# Fitting a helical minibinder to a DUF3024 protein

The starting design is an 89-residue helical minibinder that lays its first helix across a loop-rich face of its target, a DUF3024 domain-containing protein from Planctomycetota.

Target sequence: MDGSVDLHLTRIEAYIAEKGGGVVVRKVGGGYSLFRESSGRPVARFRPTGAGDAVEVKWWSHRERWDDIGDFGPIVLPLDRALAYLAEDPMGCFWH

Starting binder sequence: SFERLRALLVDLYLLLDAMTDPKETLKQANKIYAVLARVAYKNVDKSTANEAVSLFENVLKSIKKGNKKEAMEYFEKLKKVVMELKKQQ

Predicted structure:
Amino acid sequence: MDGSVDLHLTRIEAYIAEKGGGVVVRKVGGGYSLFRESSGRPVARFRPTGAGDAVEVKWWSHRERWDDIGDFGPIVLPLDRALAYLAEDPMGCFWH
Amino acid sequence: SFERLRALLVDLYLLLDAMTDPKETLKQANKIYAVLARVAYKNVDKSTANEAVSLFENVLKSIKKGNKKEAMEYFEKLKKVVMELKKQQ
Repeated sequence: MDGSVDLHLTRIEAYIAEKGGGVVVRKVGGGYSLFRESSGRPVARFRPTGAGDAVEVKWWSHRERWDDIGDFGPIVLPLDRALAYLAEDPMGCFWH
Repeated sequence: SFERLRALLVDLYLLLDAMTDPKETLKQANKIYAVLARVAYKNVDKSTANEAVSLFENVLKSIKKGNKKEAMEYFEKLKKVVMELKKQQ
């Protein structure tokens, strides 16, 4: 109801509504964590960098923690690209 | 191990997906290649490591040509080799 709009959250919720995956998003610790609605299992986390709409992308790893998806440090993508990567999941990081 | 090889393939995928300058892409891909080769030969049977390295070399050749489609085709083959290791663990 305030005039402040969380554009990251709005865009992530729009993605969820359109593309599905059966997830909910929560704003946690300055970032946005996505969880499977049915199980509560953590799926992905996007943390805004403050540079435009760019986010750091993490996955819930086999070590049961938020880990970088790549080997060469934090992966930072524009939000739309991060959401496209999440949807495609070419290396099976998110949707097991 | 499988997880490190998979993470290296994430780096490579994103690099190929974003490719605009073949020379800069090739420079970065060679850094990933060096690490992938070392990890593969240390942790995976020699036959599988040789196959993965050979496919990655074809990705590099395709980048040098500026042929993104060809690079992605070899990447998909490389992915299949690495993902098969998960089933063996």

The middle of that helix meets the target loop running from Ile69 to Phe72, while its far end reaches the target's Arg81, Tyr85 and Glu88. The binder's second helix helps cover target Phe72, and its fourth meets another target loop at Pro90 and Met91.

Each step makes one replacement in the current lead, the best binder so far. All structures and outcomes here are computed predictions, untested by experiment.

## Around the target's two loops

Q: If we change leucine 8 to isoleucine, does the binder's predicted hold on the target change?

A: Yes, it is predicted to hold better, and this becomes the current lead. On the first helix, Leu8 touches target Asp71 and Phe72, whereas Ile8 touches only Asp71. Isoleucine branches closer to the backbone and may fit more comfortably, but the contacts alone do not explain the gain.

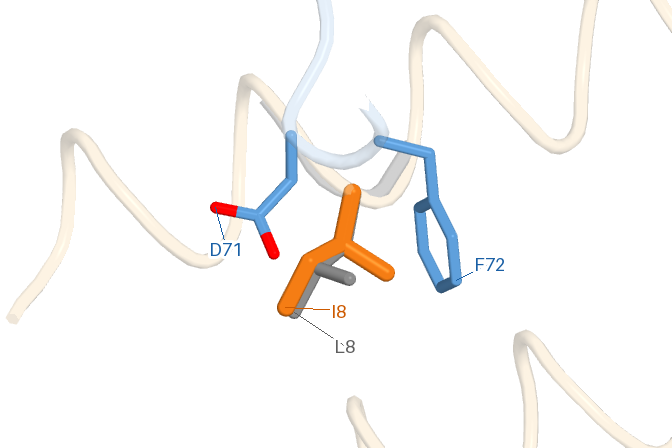
Leucine 8 to isoleucine beside target Asp71 and Phe72, with the old side chain gray, the new one orange and target residues blue. Here and below, any dashes link polar atoms that lie close in one sampled model; the discussion ignores those that don't recur across predictions.

Q: Which is predicted to bind more tightly, the current lead or a variant changing phenylalanine 75 to tyrosine?

A: The current lead, by a wide margin. Phe75, on the fourth helix, rests against target Met91, which Tyr75 only grazes. The added hydroxyl may be hard to accommodate in greasy surroundings.

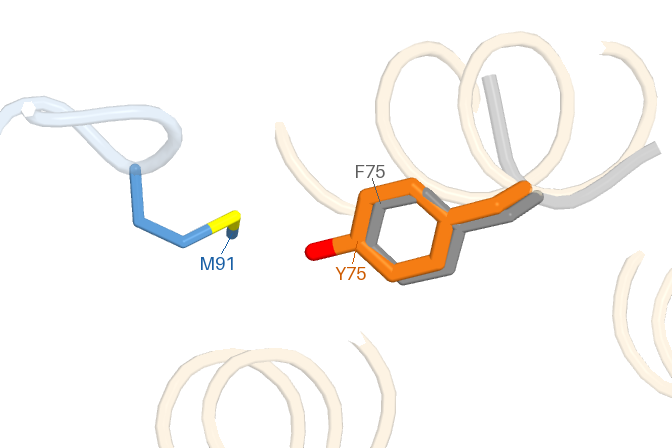
Phenylalanine 75 to tyrosine beside target Met91.

Q: Is alanine 18 to valine a gain, a loss or neutral for predicted binding?

A: Neutral, so Ala18 stays. Both side chains merely brush target Arg81 from the far end of the first helix, and the extra bulk finds nothing new to touch.

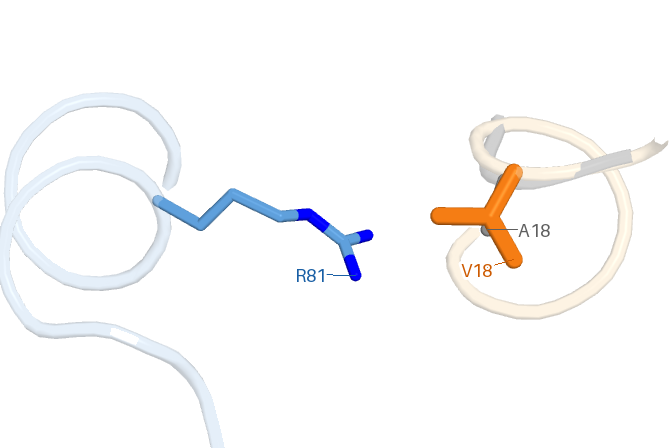
Alanine 18 to valine near target Arg81.

Q: Does valine 10 to threonine hurt predicted binding?

A: No, it helps, and Thr10 joins the current lead. Val10 lies against target Ile69, Gly70 and Met91. The similarly shaped threonine keeps only Ile69 but adds a hydrogen bond to its backbone, a plausible source of the gain. Binder Met83 also comes into contact with target Met91.

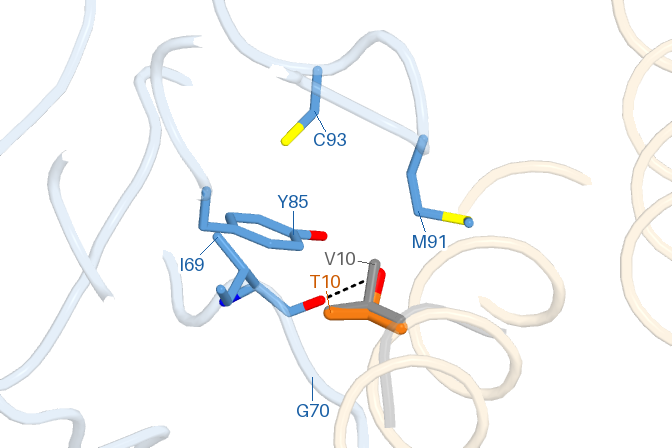
Valine 10 to threonine among target Ile69, Gly70 and Met91.

## The outer helices and the Met91 side

Q: If we change serine 62 to alanine, does the modelled binder hold on any differently?

A: Not really, and Ser62 stays. This position is on the third helix, where neither residue makes lasting contact with the target.

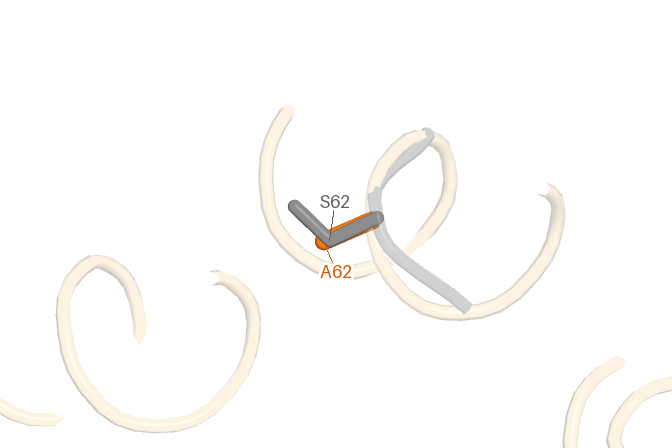
Serine 62 to alanine, with no target residue near enough to show.

Q: Set phenylalanine 75 to leucine against the current lead: which has the tighter predicted binding?

A: They look equivalent, so Phe75 remains. Leucine gives up the contact with target Met91, while binder Tyr13 picks one up. The ring therefore seems dispensable, suggesting that tyrosine's trouble here comes from its hydroxyl.

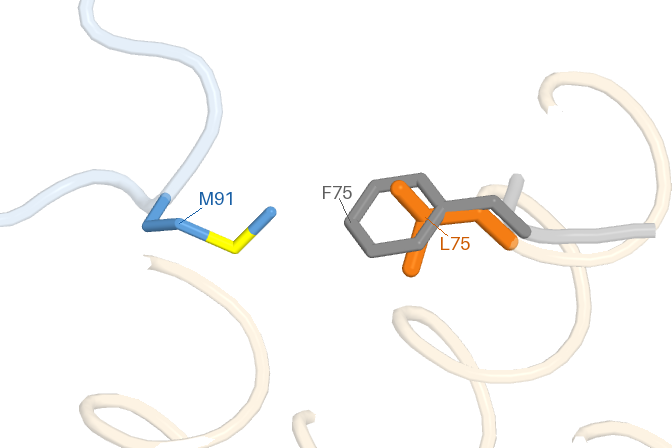
Phenylalanine 75 to leucine beside target Met91.

Q: Does arginine 6 to glutamine count as a predicted gain, a loss or neither?

A: A loss, so Arg6 stays. From the first helix, arginine lies along target Trp59 and Met91. Glutamine keeps Trp59 and hydrogen bonds to the backbone of target Met91 and Gly92, while binder Glu3 gains contact with target Ser61 and hydrogen bonds to His62. These additions apparently cannot make up for arginine's length or charge.

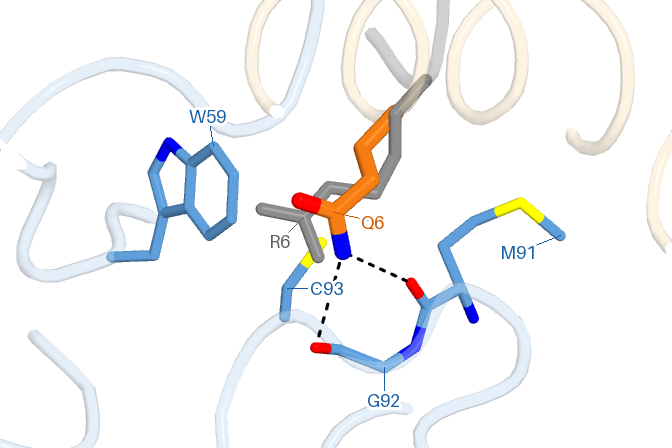
Arginine 6 to glutamine near target Trp59, Met91 and Gly92.

## Along the binder's first helix

Q: Is leucine 14 to valine expected to harm binding?

A: No, predicted binding is essentially unchanged, and Leu14 stays. In the current lead, leucine reaches target Ile75, Leu77 and Tyr85. The shorter valine reaches only Ile75, so the other contacts seem to add little.

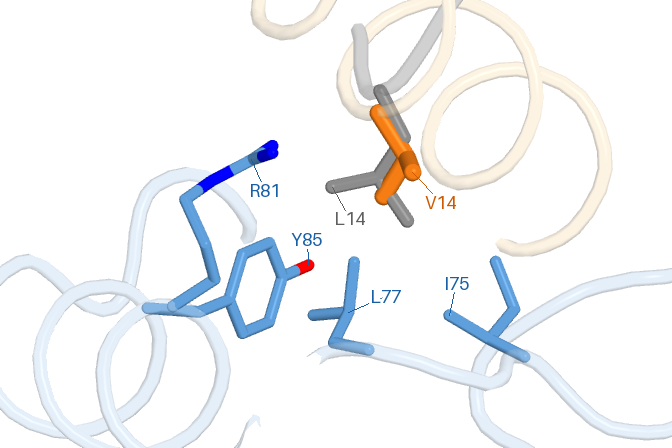
Leucine 14 to valine among target Ile75, Leu77 and Tyr85.

Q: If we change threonine 10 to methionine, does the predicted grip shift?

A: Yes, it weakens, and Thr10 is kept. Methionine touches target Ile69, Pro90 and Met91, and binder Asp17 gains a hydrogen bond to target Tyr85. However, the bond to the Ile69 backbone disappears. Valine lacks it too, which suggests that it matters more than extra greasy contact.

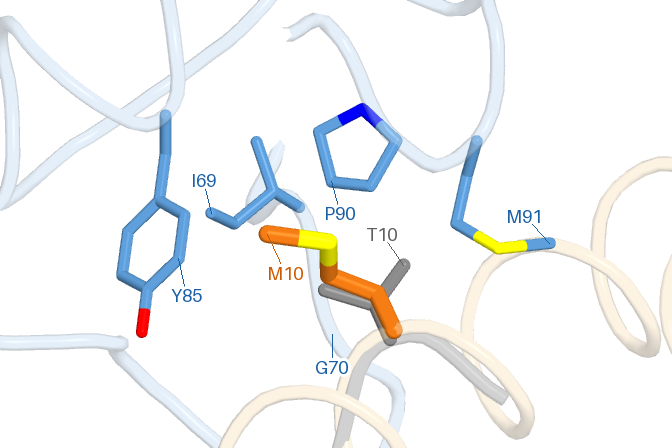
Threonine 10 to methionine among target Ile69, Pro90 and Met91.

Q: Which is computed to bind more tightly, the glutamate 3 to tyrosine variant or the current lead?

A: The variant, which takes over as the current lead. Near the start of the helix, Glu3 touches target His62, while Tyr3 touches both His62 and Trp59. A broad aromatic ring probably suits these two rings better than a carboxylate does.

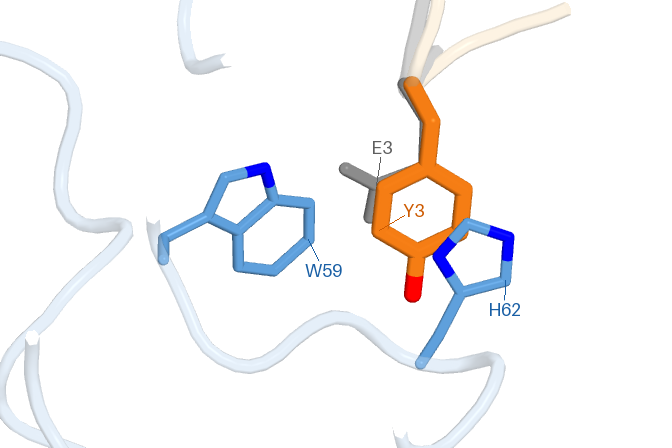
Glutamate 3 to tyrosine beside target Trp59 and His62.

Q: How should we label isoleucine 8 to histidine for predicted binding: gain, loss or neutral?

A: A large loss, so Ile8 stays. Isoleucine sits against target Asp71, but with histidine the binder has no reliable placement, leaving no contacts to interpret. A polar ring may be a poor substitute where leucine and isoleucine both fit.

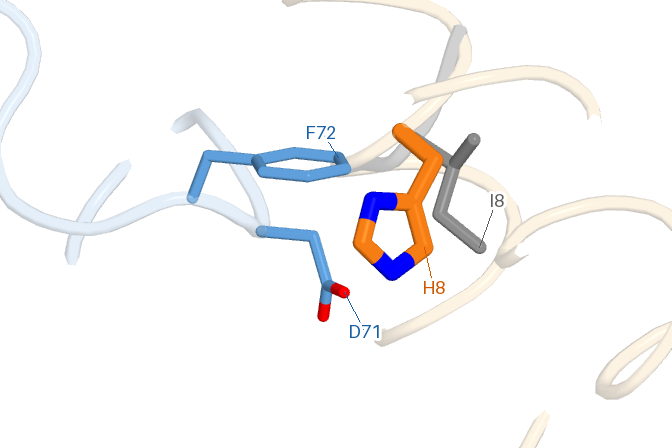
Isoleucine 8 to histidine, overlaid on the earlier design's pose, near target Asp71 and Phe72.

Q: Does alanine 7 to isoleucine hurt modelled binding?

A: Yes, badly, and Ala7 is retained. Alanine's methyl group nestles against target Gly70 and Asp71. Isoleucine touches these plus Trp59 and Ile69, but its bulk likely keeps the helix from seating closely on the loop.

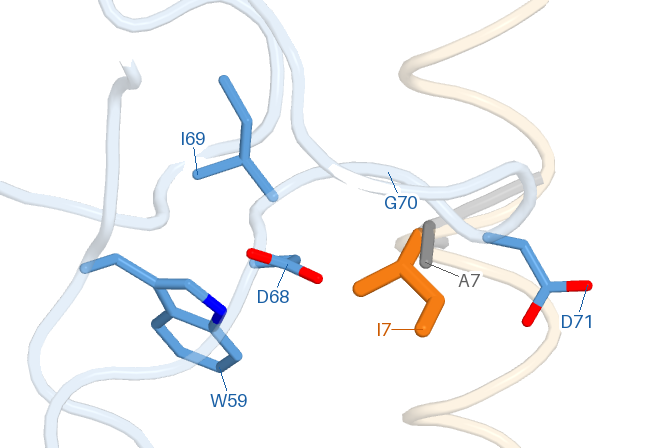
Alanine 7 to isoleucine among target Trp59, Ile69, Gly70 and Asp71.

Q: If we change arginine 6 to glutamate, is the binder expected to hold on differently?

A: Yes, its predicted hold is far weaker, so Arg6 stays. Arginine now spans target Trp59, Met91 and Cys93, whereas glutamate scarcely reaches Met91. Reversing the charge costs more than removing it with glutamine, hinting at an electrostatic preference even though Arg6 shows no salt bridge to the target.

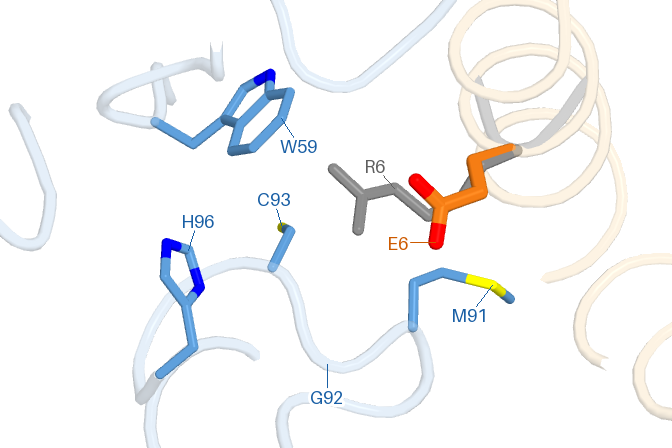
Arginine 6 to glutamate near target Trp59, Met91 and Cys93.

Q: Compare tyrosine 3 to tryptophan with the current lead: which is predicted to bind better?

A: Neither, and Tyr3 remains. Both rings lean on target Trp59 and His62, so the smaller aromatic seems sufficient.

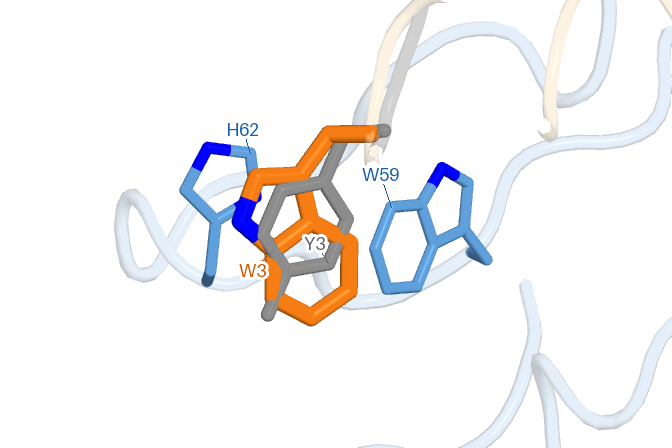
Tyrosine 3 to tryptophan beside target Trp59 and His62.

Q: Is aspartate 11 to histidine a gain, a loss or neutral in computed binding?

A: A large loss, so Asp11 stays. Aspartate touches target Gly70 and Phe72 and hydrogen bonds to the backbone of Asp71 and Phe72. With histidine, no dependable bound arrangement emerges. A compact carboxylate is well suited to accepting bonds from neighboring backbone NH groups, a job histidine probably cannot take over.

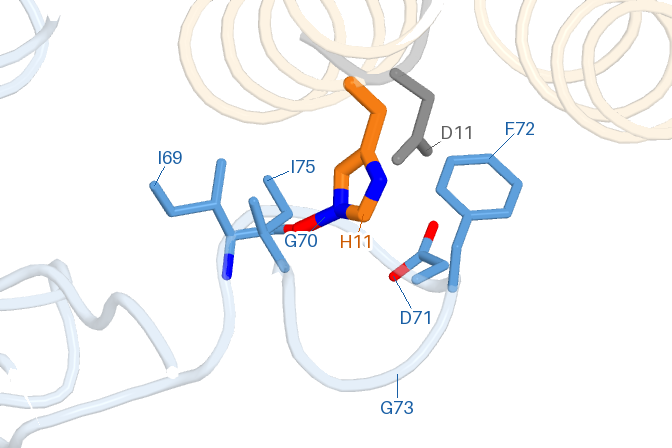
Aspartate 11 to histidine beside target Gly70, Asp71 and Phe72.

## Around target Tyr85 and Met91

Q: Does leucine 14 to tryptophan weaken predicted binding?

A: No, it is about the same, and Leu14 is kept. Leucine here touches target Ile75 and Tyr85, and tryptophan adds Leu77 and Arg81. Meanwhile, binder Tyr13 loses its hydrogen bond to target Glu88. These changes may cancel, or each may matter little.

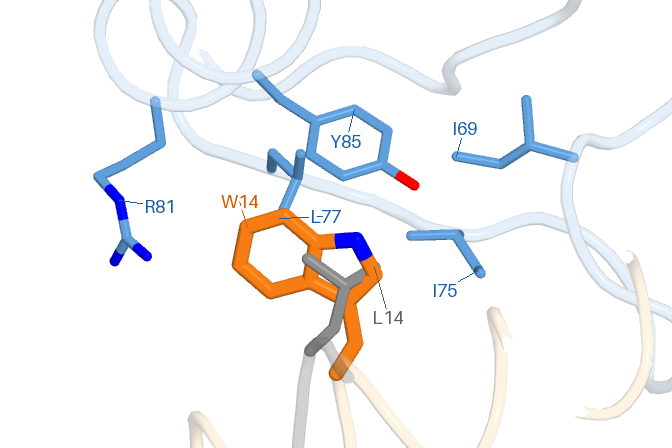
Leucine 14 to tryptophan among target Ile75, Leu77, Arg81 and Tyr85.

Q: If we change methionine 83 to leucine, does the predicted hold differ?

A: Not noticeably, so Met83 stays. From the fourth helix, methionine meets target Met91, which leucine hardly reaches. That contact appears to be a minor one.

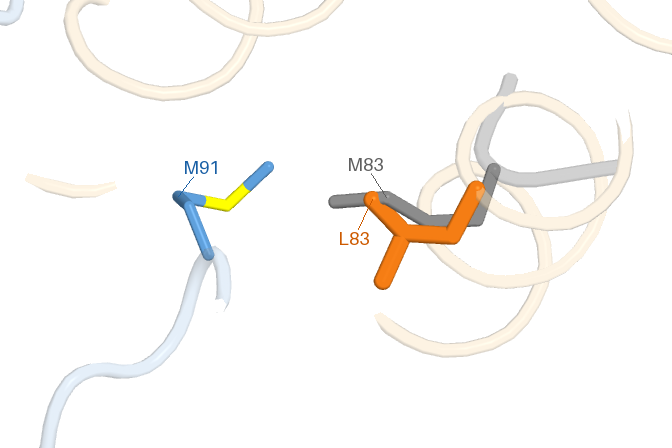
Methionine 83 to leucine near target Met91.

Q: Between arginine 6 to serine and the current lead, which is expected to bind more tightly?

A: The current lead. Serine is too short to reproduce arginine's contacts with target Trp59, Met91 and Cys93, and only skims Met91. Like glutamine, this neutral residue costs less than glutamate, consistent with a role for both reach and charge.

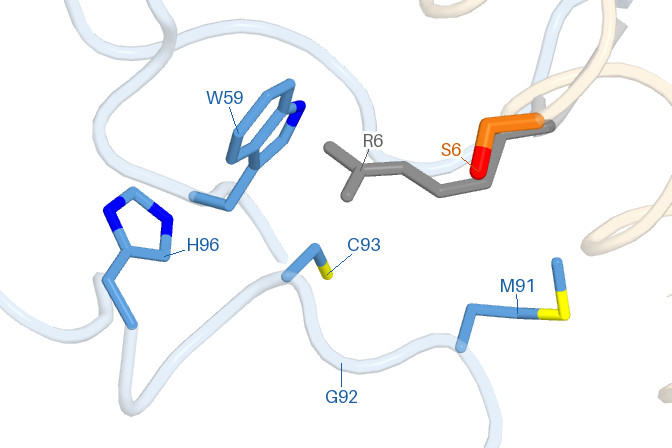
Arginine 6 to serine near target Trp59, Met91 and Cys93.

Q: Would we call tyrosine 13 to asparagine a predicted gain, a loss or neutral?

A: A large loss, and Tyr13 stays. From the first helix, tyrosine sits against target Tyr85 and Pro90 and hydrogen bonds to Glu88. The asparagine variant cannot be placed with confidence. Since the Trp14 variant loses that hydrogen bond at no clear cost, the ring may be the more important part.

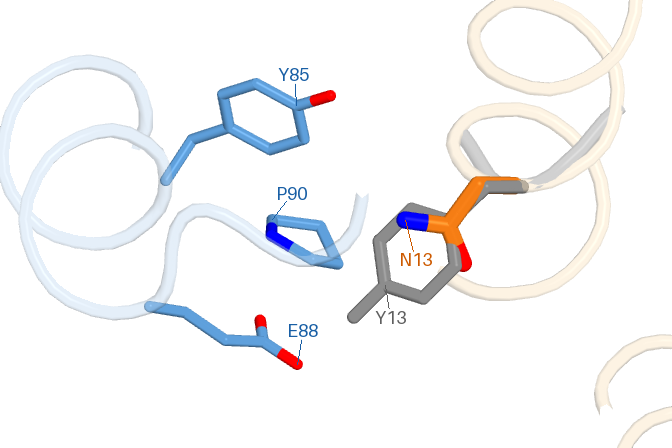
Tyrosine 13 to asparagine, overlaid on the earlier design's pose, near target Tyr85, Glu88 and Pro90.

## The whole interface

The best design carries leucine 8 to isoleucine, valine 10 to threonine and glutamate 3 to tyrosine. It ranks far above the start, with a confidently predicted interface.

Final binder sequence: SFYRLRAILTDLYLLLDAMTDPKETLKQANKIYAVLARVAYKNVDKSTANEAVSLFENVLKSIKKGNKKEAMEYFEKLKKVVMELKKQQ

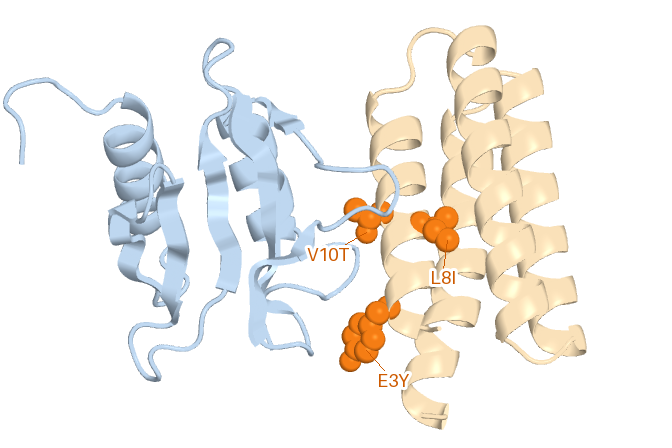
The final complex, with the target pale blue, the binder pale orange and side chains that differ from the start as orange spheres.

The predictions favor a first helix that matches the backbone of the target's Ile69 to Phe72 loop. On the binder, that means Thr10 and Asp11 for hydrogen bonds, a small Ala7 and an aliphatic residue at position 8, preferably isoleucine. Around this center, they favor an aromatic at position 3 for target Trp59 and His62, a long, positive Arg6 across target Trp59 and Met91, and Tyr13 against target Tyr85 and Pro90.

Binder positions 14, 18, 62 and 83 tolerate the replacements tried, and position 75 accepts phenylalanine or leucine. The salt bridges from binder Arg4 to target Asp71 and from binder Asp17 to target Arg81 persist, but their worth is untested.

The predictions argue against bulk at binder position 7, histidine at 8 or 11, methionine at 10, asparagine at 13, tyrosine at 75, and a shorter neutral or, above all, acidic residue at 6. On this target, matching the local shape and chemistry appears to count for more than touching more residues.